Mutating a nanobody against a DUF86 domain-containing protein

The target was a DUF86 domain-containing protein from Rhodocyclaceae: MSSKDPNVFLAHARDCLVRVQDYAVEGETFFLRDRKTQDAIYRNLEIVGQCIKDAGVDSLRSTHPEVDWRTIADFRNVLAHAYQSVKPEMVWAIIATETPRLLDALNRILDGWKP

The starting nanobody, numbered sequentially along the chain, was: QVQLQESGGGLVQPGGSLTLSCAASGYTESRIVAGWFRQAPGKENEGVAAIIRSGNGKTYADSVKGRFTISRDNAKDTVYLRMNSLKPEDTAIYYCASLYVDEDLDDSPLYWGQGTQVTVSS

Folding the sequences together gives this model.
């Protein structure tokens, strides 16, 4: 079976991360209060986590250890299975620290890459 | 089943300090995010601080920034909340909450402790 290029998944993850950052522009206080913003961010973070799983967490960890790929991929499970139980404060800890690192890493990985 | 045990609460005067601990038991899976929440009488539960598994990602409620510090010791599966410069408005029951991941069951359970009382009064 011909494997799909992992960078296709990473490019999709990058698009979703840009949306997460756009949705988070109004800051932590607004995010904690606004369900529509939470739902939009949660949906895109779930997709990001799935894309990282599909691209290969172990390979990414070995080549780009500056990003906590496992935590982001694991958070997909939270958003898929515990959506109503998740506390937005816990999601914001991910948004505030991990998504900028992830986006920066994806930009480096995908620099010059063409489908 | 994971159980979370809070400790370190008590009565303290304004300006004092306390450190709360939240030790986990029962499970071997990683605690992906941990947080402290509090509930004062007549008020809604509010988030105080949260920390991700790597320890690099932390967030704090505006009302506690600069006074409280969250940290974790992954070897002991314990999360801490160092509370300095305590004020009467910090009086509440403080709860530990933790998200775990269980890839074998494709599940991410959220566990809560029983709570520990912090009272700040002159």
């Amino acid at each position: 079976m011909s494997s799909k290029d992992p960078n296709v998944f990473l490019a999709h993850a990058r698009d979703c991360l840009v949306r997460v950052q756009d949705y988070a522009v109004e800051g932590e206080t607004f995010f904690l209060r606004d369900r529509k913003t939470q739902d939009a961010i949660y949906r895109n973070l779930e997709i990001v986590g799935q894309c990282i799983k599909d691209a290969g967490v172990d390979s990414l960890r070995s080549t780009h250890p500056e990003v906590d790929w496992r935590t982001i991929a694991d958070f997909r499970n939270v958003l898929a299975h515990a959506y109503q139980s998740v506390k937005p404060e816990m999601v914001w800890a991910i948004i505030a620290t991990e998504t900028p690192r992830l986006l920066d890493a994806l930009n480096r990985i995908l620099d010059g890459w063409k489908p | 089943q994971v159980q979370l045990q809070e400790s370190g609460g008590g009565l303290v005067q304004p300006g004092g300090s306390l450190t709360l601990s939240c030790a986990a038991s029962g499970y071997t899976e990683s605690r992906i995010v941990a947080g402290w929440f509090r509930q004062a009488p007549g008020k809604e539960n509010e988030g105080v601080a949260a920390i991700i598994r790597s320890g690099n990602g932390k967030t704090y409620a505006d009302s506690v920034k600069g006074r409280f510090t969250i940290s974790r010791d992954n070897a002991k599966d314990t999360v801490y909340l160092r509370m300095n410069s305590l004020k009467p408005e910090d009086t509440a029951i403080y709860y530990c909450a933790s998200l775990y991941v269980d890839e074998d069951l494709d599940d991410s359970p959220l566990y809560w402790g029983q709570g520990t009382q912090v009272t700040v009064s002159s």

Every structure and binding outcome here was computed, and none was measured.

The first step was A34W+V101K. The nanobody's Ala34, in CDR1, grazed target Met90, and its Val101, in CDR3, rested against target Asp74. With these mutations, predicted binding appeared diminished, so the starting design remained the incumbent, the best so far. No reliable pose emerged. Lysine might have suited an aspartate neighbor while tryptophan was too bulky, but their effects could not be separated.

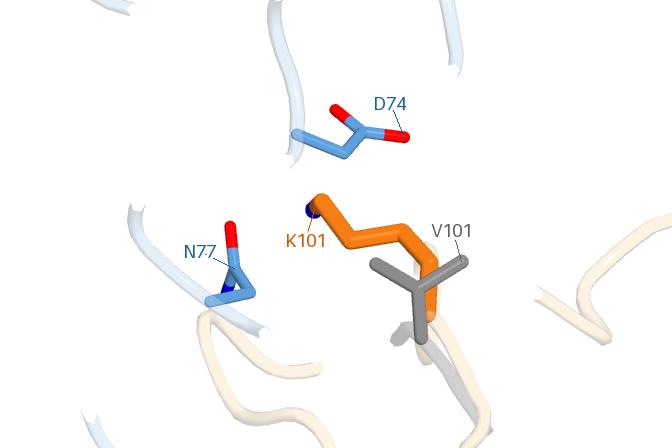
V101K beside target Asp74 and Asn77, with the old side chain gray, the new one orange and target residues blue. Each close-up shows one of several predicted models, with close polar atoms joined by dashes; the text goes by what most predictions agree on, which may be fewer bonds.

Next came A50K+D106E. Ala50 in CDR2 lay at the edge of target Glu89, Met90 and Ala93, while Asp106 in CDR3 hydrogen-bonded to target His81. Relative to the incumbent, the pair was predicted to be highly detrimental to binding. The complex could not be modelled with confidence, and either longer side chain may have been hard to accommodate.

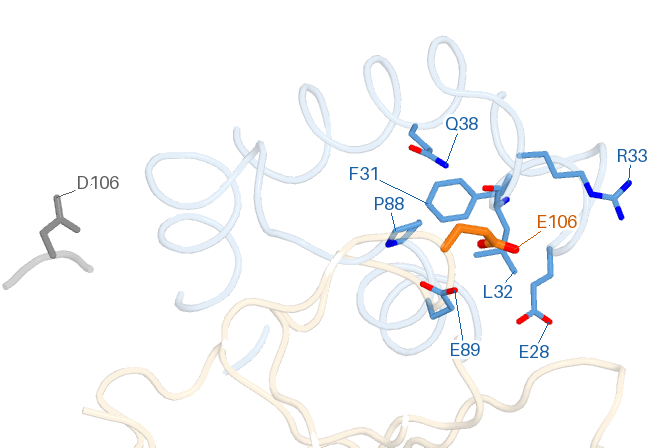
D106E laid onto the earlier design's pose, with target residues including Glu28, Arg33 and Glu89.

G57P changed a CDR2 glycine that skimmed target Ala93 and Thr97. It left predicted affinity about unchanged and was not kept. In a shifted pose, proline lay against target Ala93, Ile94 and Glu98. The nanobody's Thr59 picked up target Met90 as its Val33 lost it, so gains and losses may have cancelled.

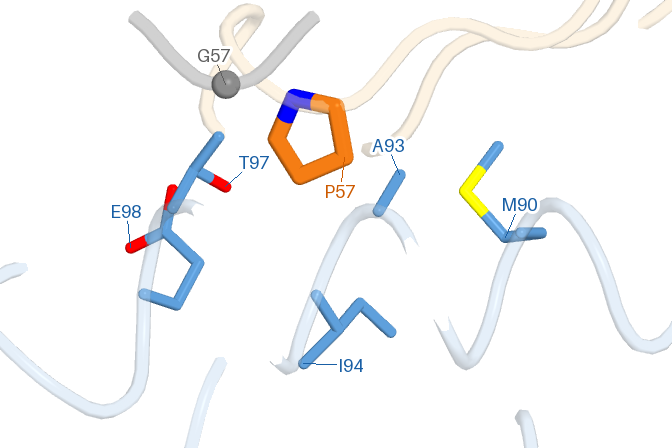
G57P with target Ala93, Ile94, Thr97 and Glu98.

L99R replaced a CDR3 leucine nestled against target Val78 and Met90. Under this mutation, the modelled interface became far weaker. There was no dependable pose, but burying a long, charged side chain among nonpolar groups was a likely cost.

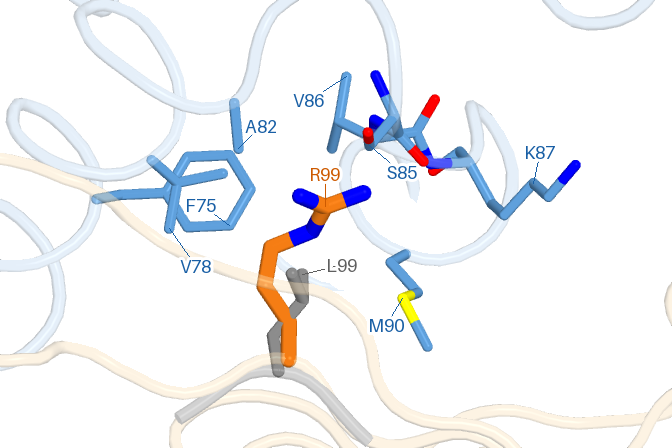
L99R laid onto the earlier design's pose, with target Phe75, Val78, Val86 and Met90.

I52K altered a CDR2 isoleucine that contacted target Ala93, Ile94 and Glu98. Compared with the incumbent, it was predicted to reduce affinity greatly. The binding mode was uncertain. Presumably any attraction to the glutamate could not repay the loss of hydrophobic packing.

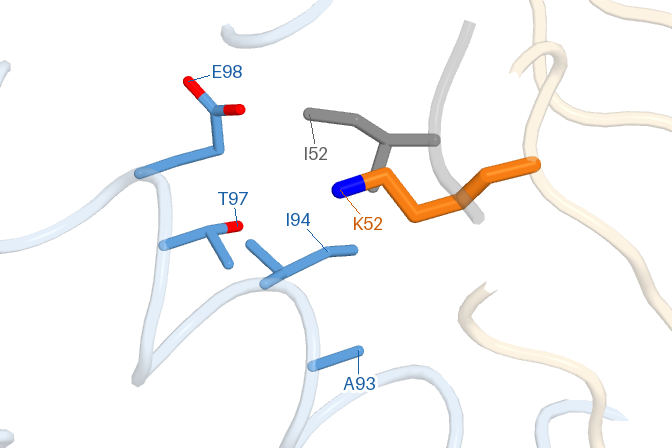
I52K with target Ala93, Ile94 and Glu98.

I32S changed a CDR1 residue that leaned on target Asp74 and Phe75. Following this mutation, the nanobody was expected to bind less tightly. No clear pose was found, though serine was probably too small and polar to cover the phenylalanine.

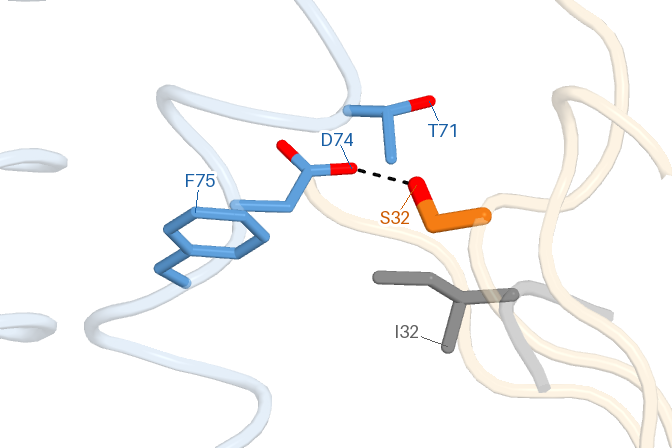
I32S with target Thr71, Asp74 and Phe75.

L110G replaced a CDR3 leucine lying against target Ser85 and Met90. With glycine there, computed binding appeared diminished. The nanobody could not be placed reliably, and lost nonpolar contact or a looser loop could have been responsible.

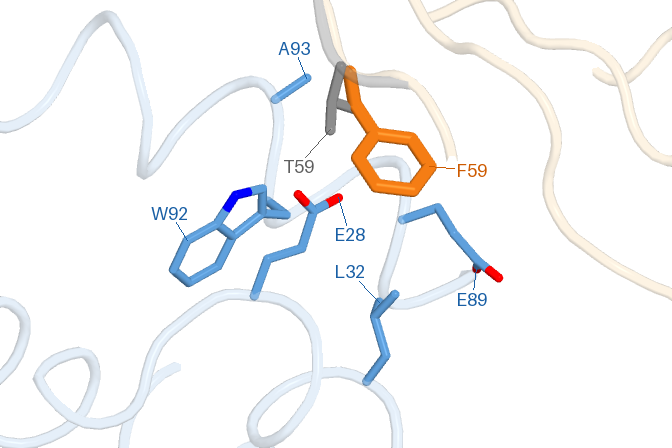
L110G with target Ser85 and Met90.

The next step was T59F+L99V. Thr59 in CDR2 hydrogen-bonded to target Glu28 and touched Ala93, while the nanobody's Leu99 met target Val78 and Met90. The pair was predicted to be detrimental to binding. No trustworthy structure resulted. Phenylalanine lacks the bonding hydroxyl and valine has less reach than leucine, so either could have contributed.

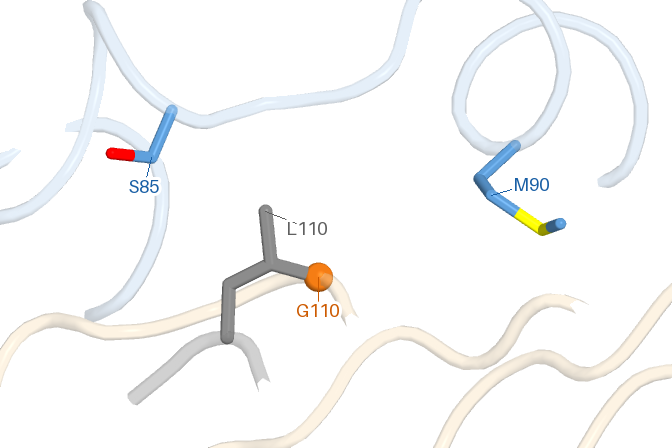
T59F laid onto the earlier design's pose, with target Glu28, Glu89, Trp92 and Ala93.

N56W+L110Q changed Asn56 in CDR2, which brushed target Thr97, Glu98 and Arg101, along with the leucine on target Ser85 and Met90. This step lowered predicted affinity. The pose was unresolved. Losing Leu110 had already been unfavorable alone, so the tryptophan was not necessarily to blame.

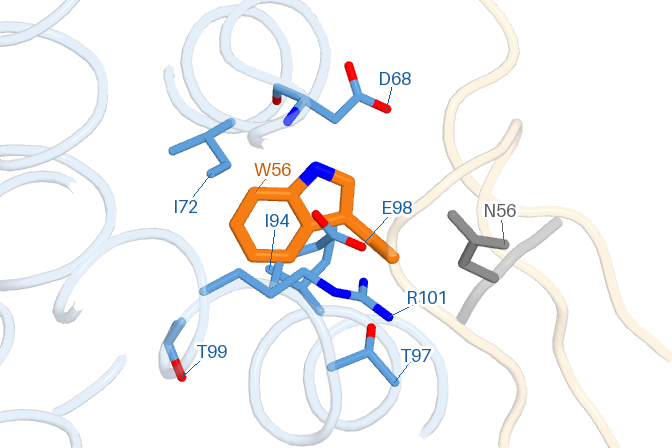
N56W laid onto the earlier design's pose, with target Thr97, Glu98 and Arg101.

V33I+L105G followed. Val33 in CDR1 sat on target Met90, and Leu105 in CDR3 had no consistent partner. Under these mutations, the modelled interface became stronger, and the variant became the incumbent. Ile33 reached target Val86 as well as Met90, and the Gly105 backbone hydrogen-bonded to target His81. The pose shifted, with the nanobody's Ser54 and Asn56 now bonding to target Glu98 and its Glu103 no longer near the like-charged target Asp74, although its Leu99 lost target Met90. Fuller packing and a more pliable CDR3 were plausible causes, but neither mutation was tested alone.

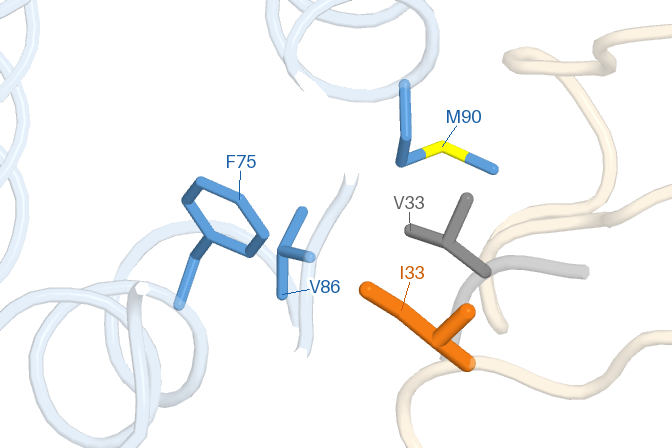
V33I with target Phe75, Val86 and Met90.

N56R replaced the CDR2 asparagine now hydrogen-bonded to target Glu98. Compared with the incumbent, it was predicted to enhance affinity, and it was carried forward. Arginine formed a salt bridge with that glutamate and lay against target Arg101. The bridge and added packing apparently outweighed the repulsion between neighboring positive charges.

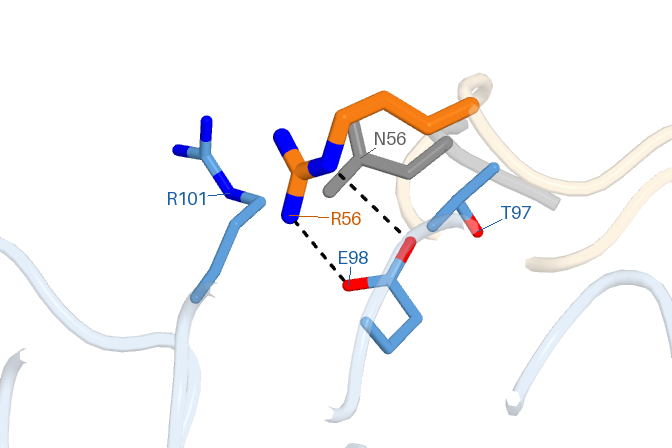
N56R with target Thr97, Glu98 and Arg101.

Then came I52E+D106I. By now the nanobody's Ile52 rested on target Thr71 and Ile94, and its Asp106 only grazed target His81. Following this step, binding was expected to be far less tight. Glu52 sat near target Asp68 and Glu98, the nanobody's Ser54 lost its bond to the latter, and Ile106 stayed peripheral. Repulsion in an acidic patch was the likeliest reason, though I52E was not isolated.

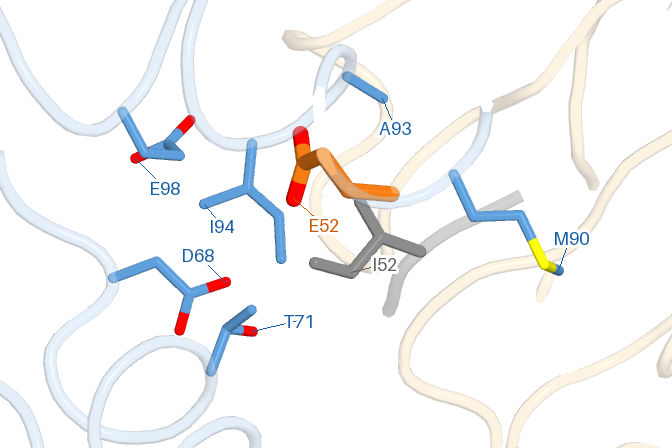
I52E with target Asp68, Thr71, Ile94 and Glu98.

In I51L+S108G, the CDR2 isoleucine had only slight contact with target Met90, as did the CDR3 serine with target Asn77, Val78 and Ala82. With both mutations present, predicted binding appeared sharply diminished. Both new residues remained marginal. The nanobody gained contacts with target Asn77 and His81, but its Ile32 lost target Phe75 and its Leu99 lost target Val78. That suggested an indirect effect on loop shape from either mutation or both.

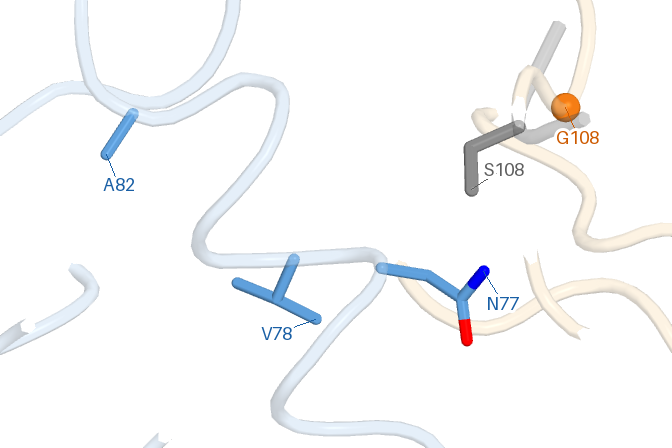
S108G with target Asn77, Val78 and Ala82.

G57Q revisited the CDR2 glycine, which lightly touched target Met90, Ala93, Thr97 and Glu98. Relative to the incumbent, it was predicted to be detrimental to binding. Glutamine contacted target Ala93 and Ile94 and hydrogen-bonded to Thr97 and Glu98. However, the nanobody's Ile33, Ser54 and Leu99 lost target Met90, Glu98 and Val78, respectively. As with proline, new contacts here seemed to come at the expense of others.

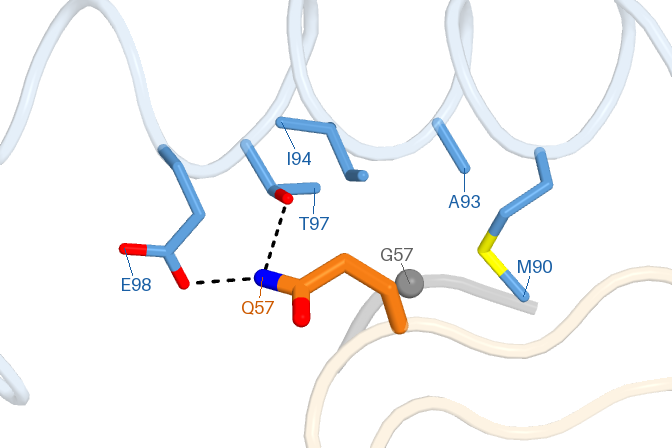
G57Q with target Ala93, Ile94, Thr97 and Glu98.

S54N changed the CDR2 serine that hydrogen-bonded to target Glu98. It raised predicted affinity and joined the incumbent. Asparagine kept that bond while also touching and hydrogen-bonding to target Asp68. Its longer amide side chain probably spanned the acidic residues better than a hydroxyl could.

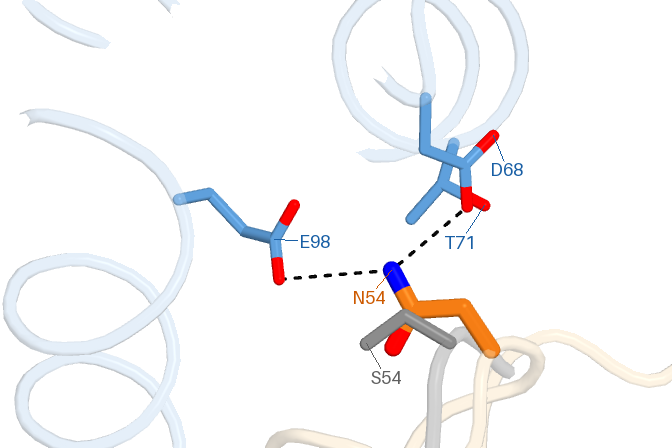
S54N with target Asp68, Thr71 and Glu98.

I52V shortened the CDR2 side chain on target Thr71 and Ile94. Under this mutation, the computed interface became weaker. Valine met target Ala93 instead, and the pose moved. Despite new packing elsewhere, the nanobody's Ile32 lost target Val78 and its Arg56 lost target Thr97. Isoleucine's extra carbon seemed to help seat the nanobody.

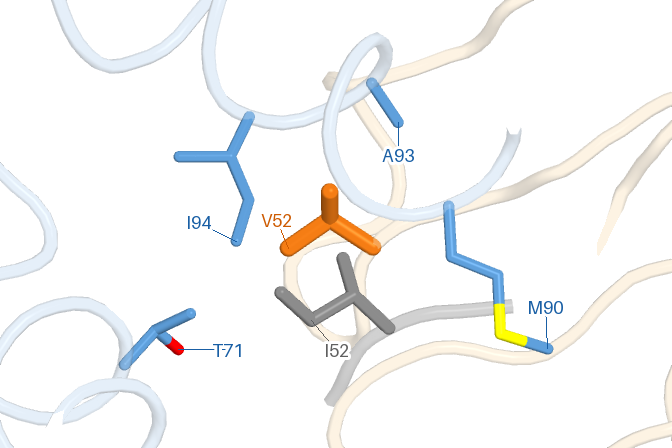
I52V with target Thr71, Ala93 and Ile94.

L99I moved the branch point of the CDR3 side chain on target Val78. Compared with the incumbent, it was predicted to reduce affinity. Isoleucine kept that contact and added target Met90, but amid other gains the nanobody's Ile52, Arg56 and Thr59 lost target Thr71, Thr97 and Glu89, respectively. These mixed changes did not clearly explain the result.

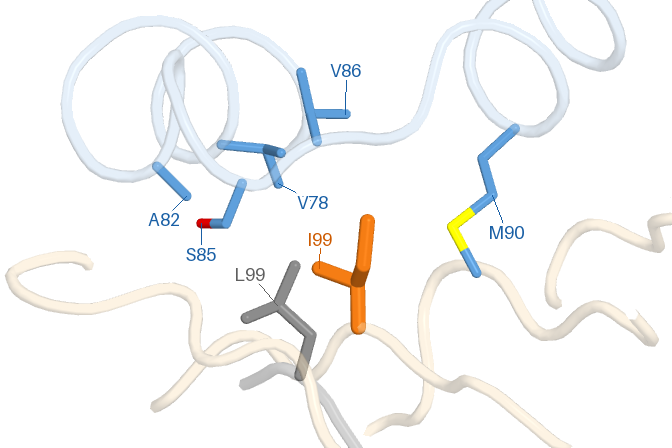
L99I with target Val78, Val86 and Met90.

The best design carried V33I+S54N+N56R+L105G. It had a confidently modelled interface and was predicted to bind far better than the start: QVQLQESGGGLVQPGGSLTLSCAASGYTESRIIAGWFRQAPGKENEGVAAIIRNGRGKTYADSVKGRFTISRDNAKDTVYLRMNSLKPEDTAIYYCASLYVDEDGDDSPLYWGQGTQVTVSS

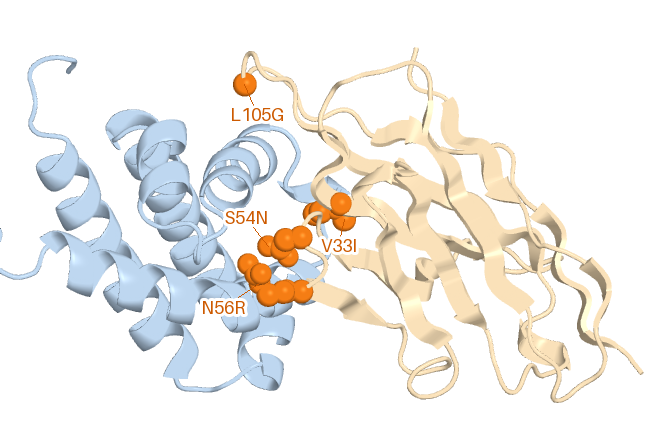
The whole final complex, with the target pale blue, the nanobody pale orange and side chains that differ from the start as orange spheres.

Overall, the predictions favored closely fitted aliphatic side chains on the target's largely helical face: nanobody Ile32 on target Phe75 and Val78, Ile33 on target Val86 and Met90, Ile52 on target Thr71 and Ile94, and Leu99 on target Val78. Around these they favored positive charges and hydrogen-bond donors facing acidic residues, with the original Arg53 at target Asp74, Asn54 at target Asp68 and Glu98, and Arg56 at target Glu98. Gly105, favored together with Ile33, offered its backbone to target His81.

The predictions disfavored charge at nanobody positions 52 and 99, where even conservative swaps fell short, as well as stripping the hydrophobic side chains from positions 32 and 110. Enlarging the nanobody's Gly57 brought no predicted gain, a reminder to weigh each new contact against those it displaces.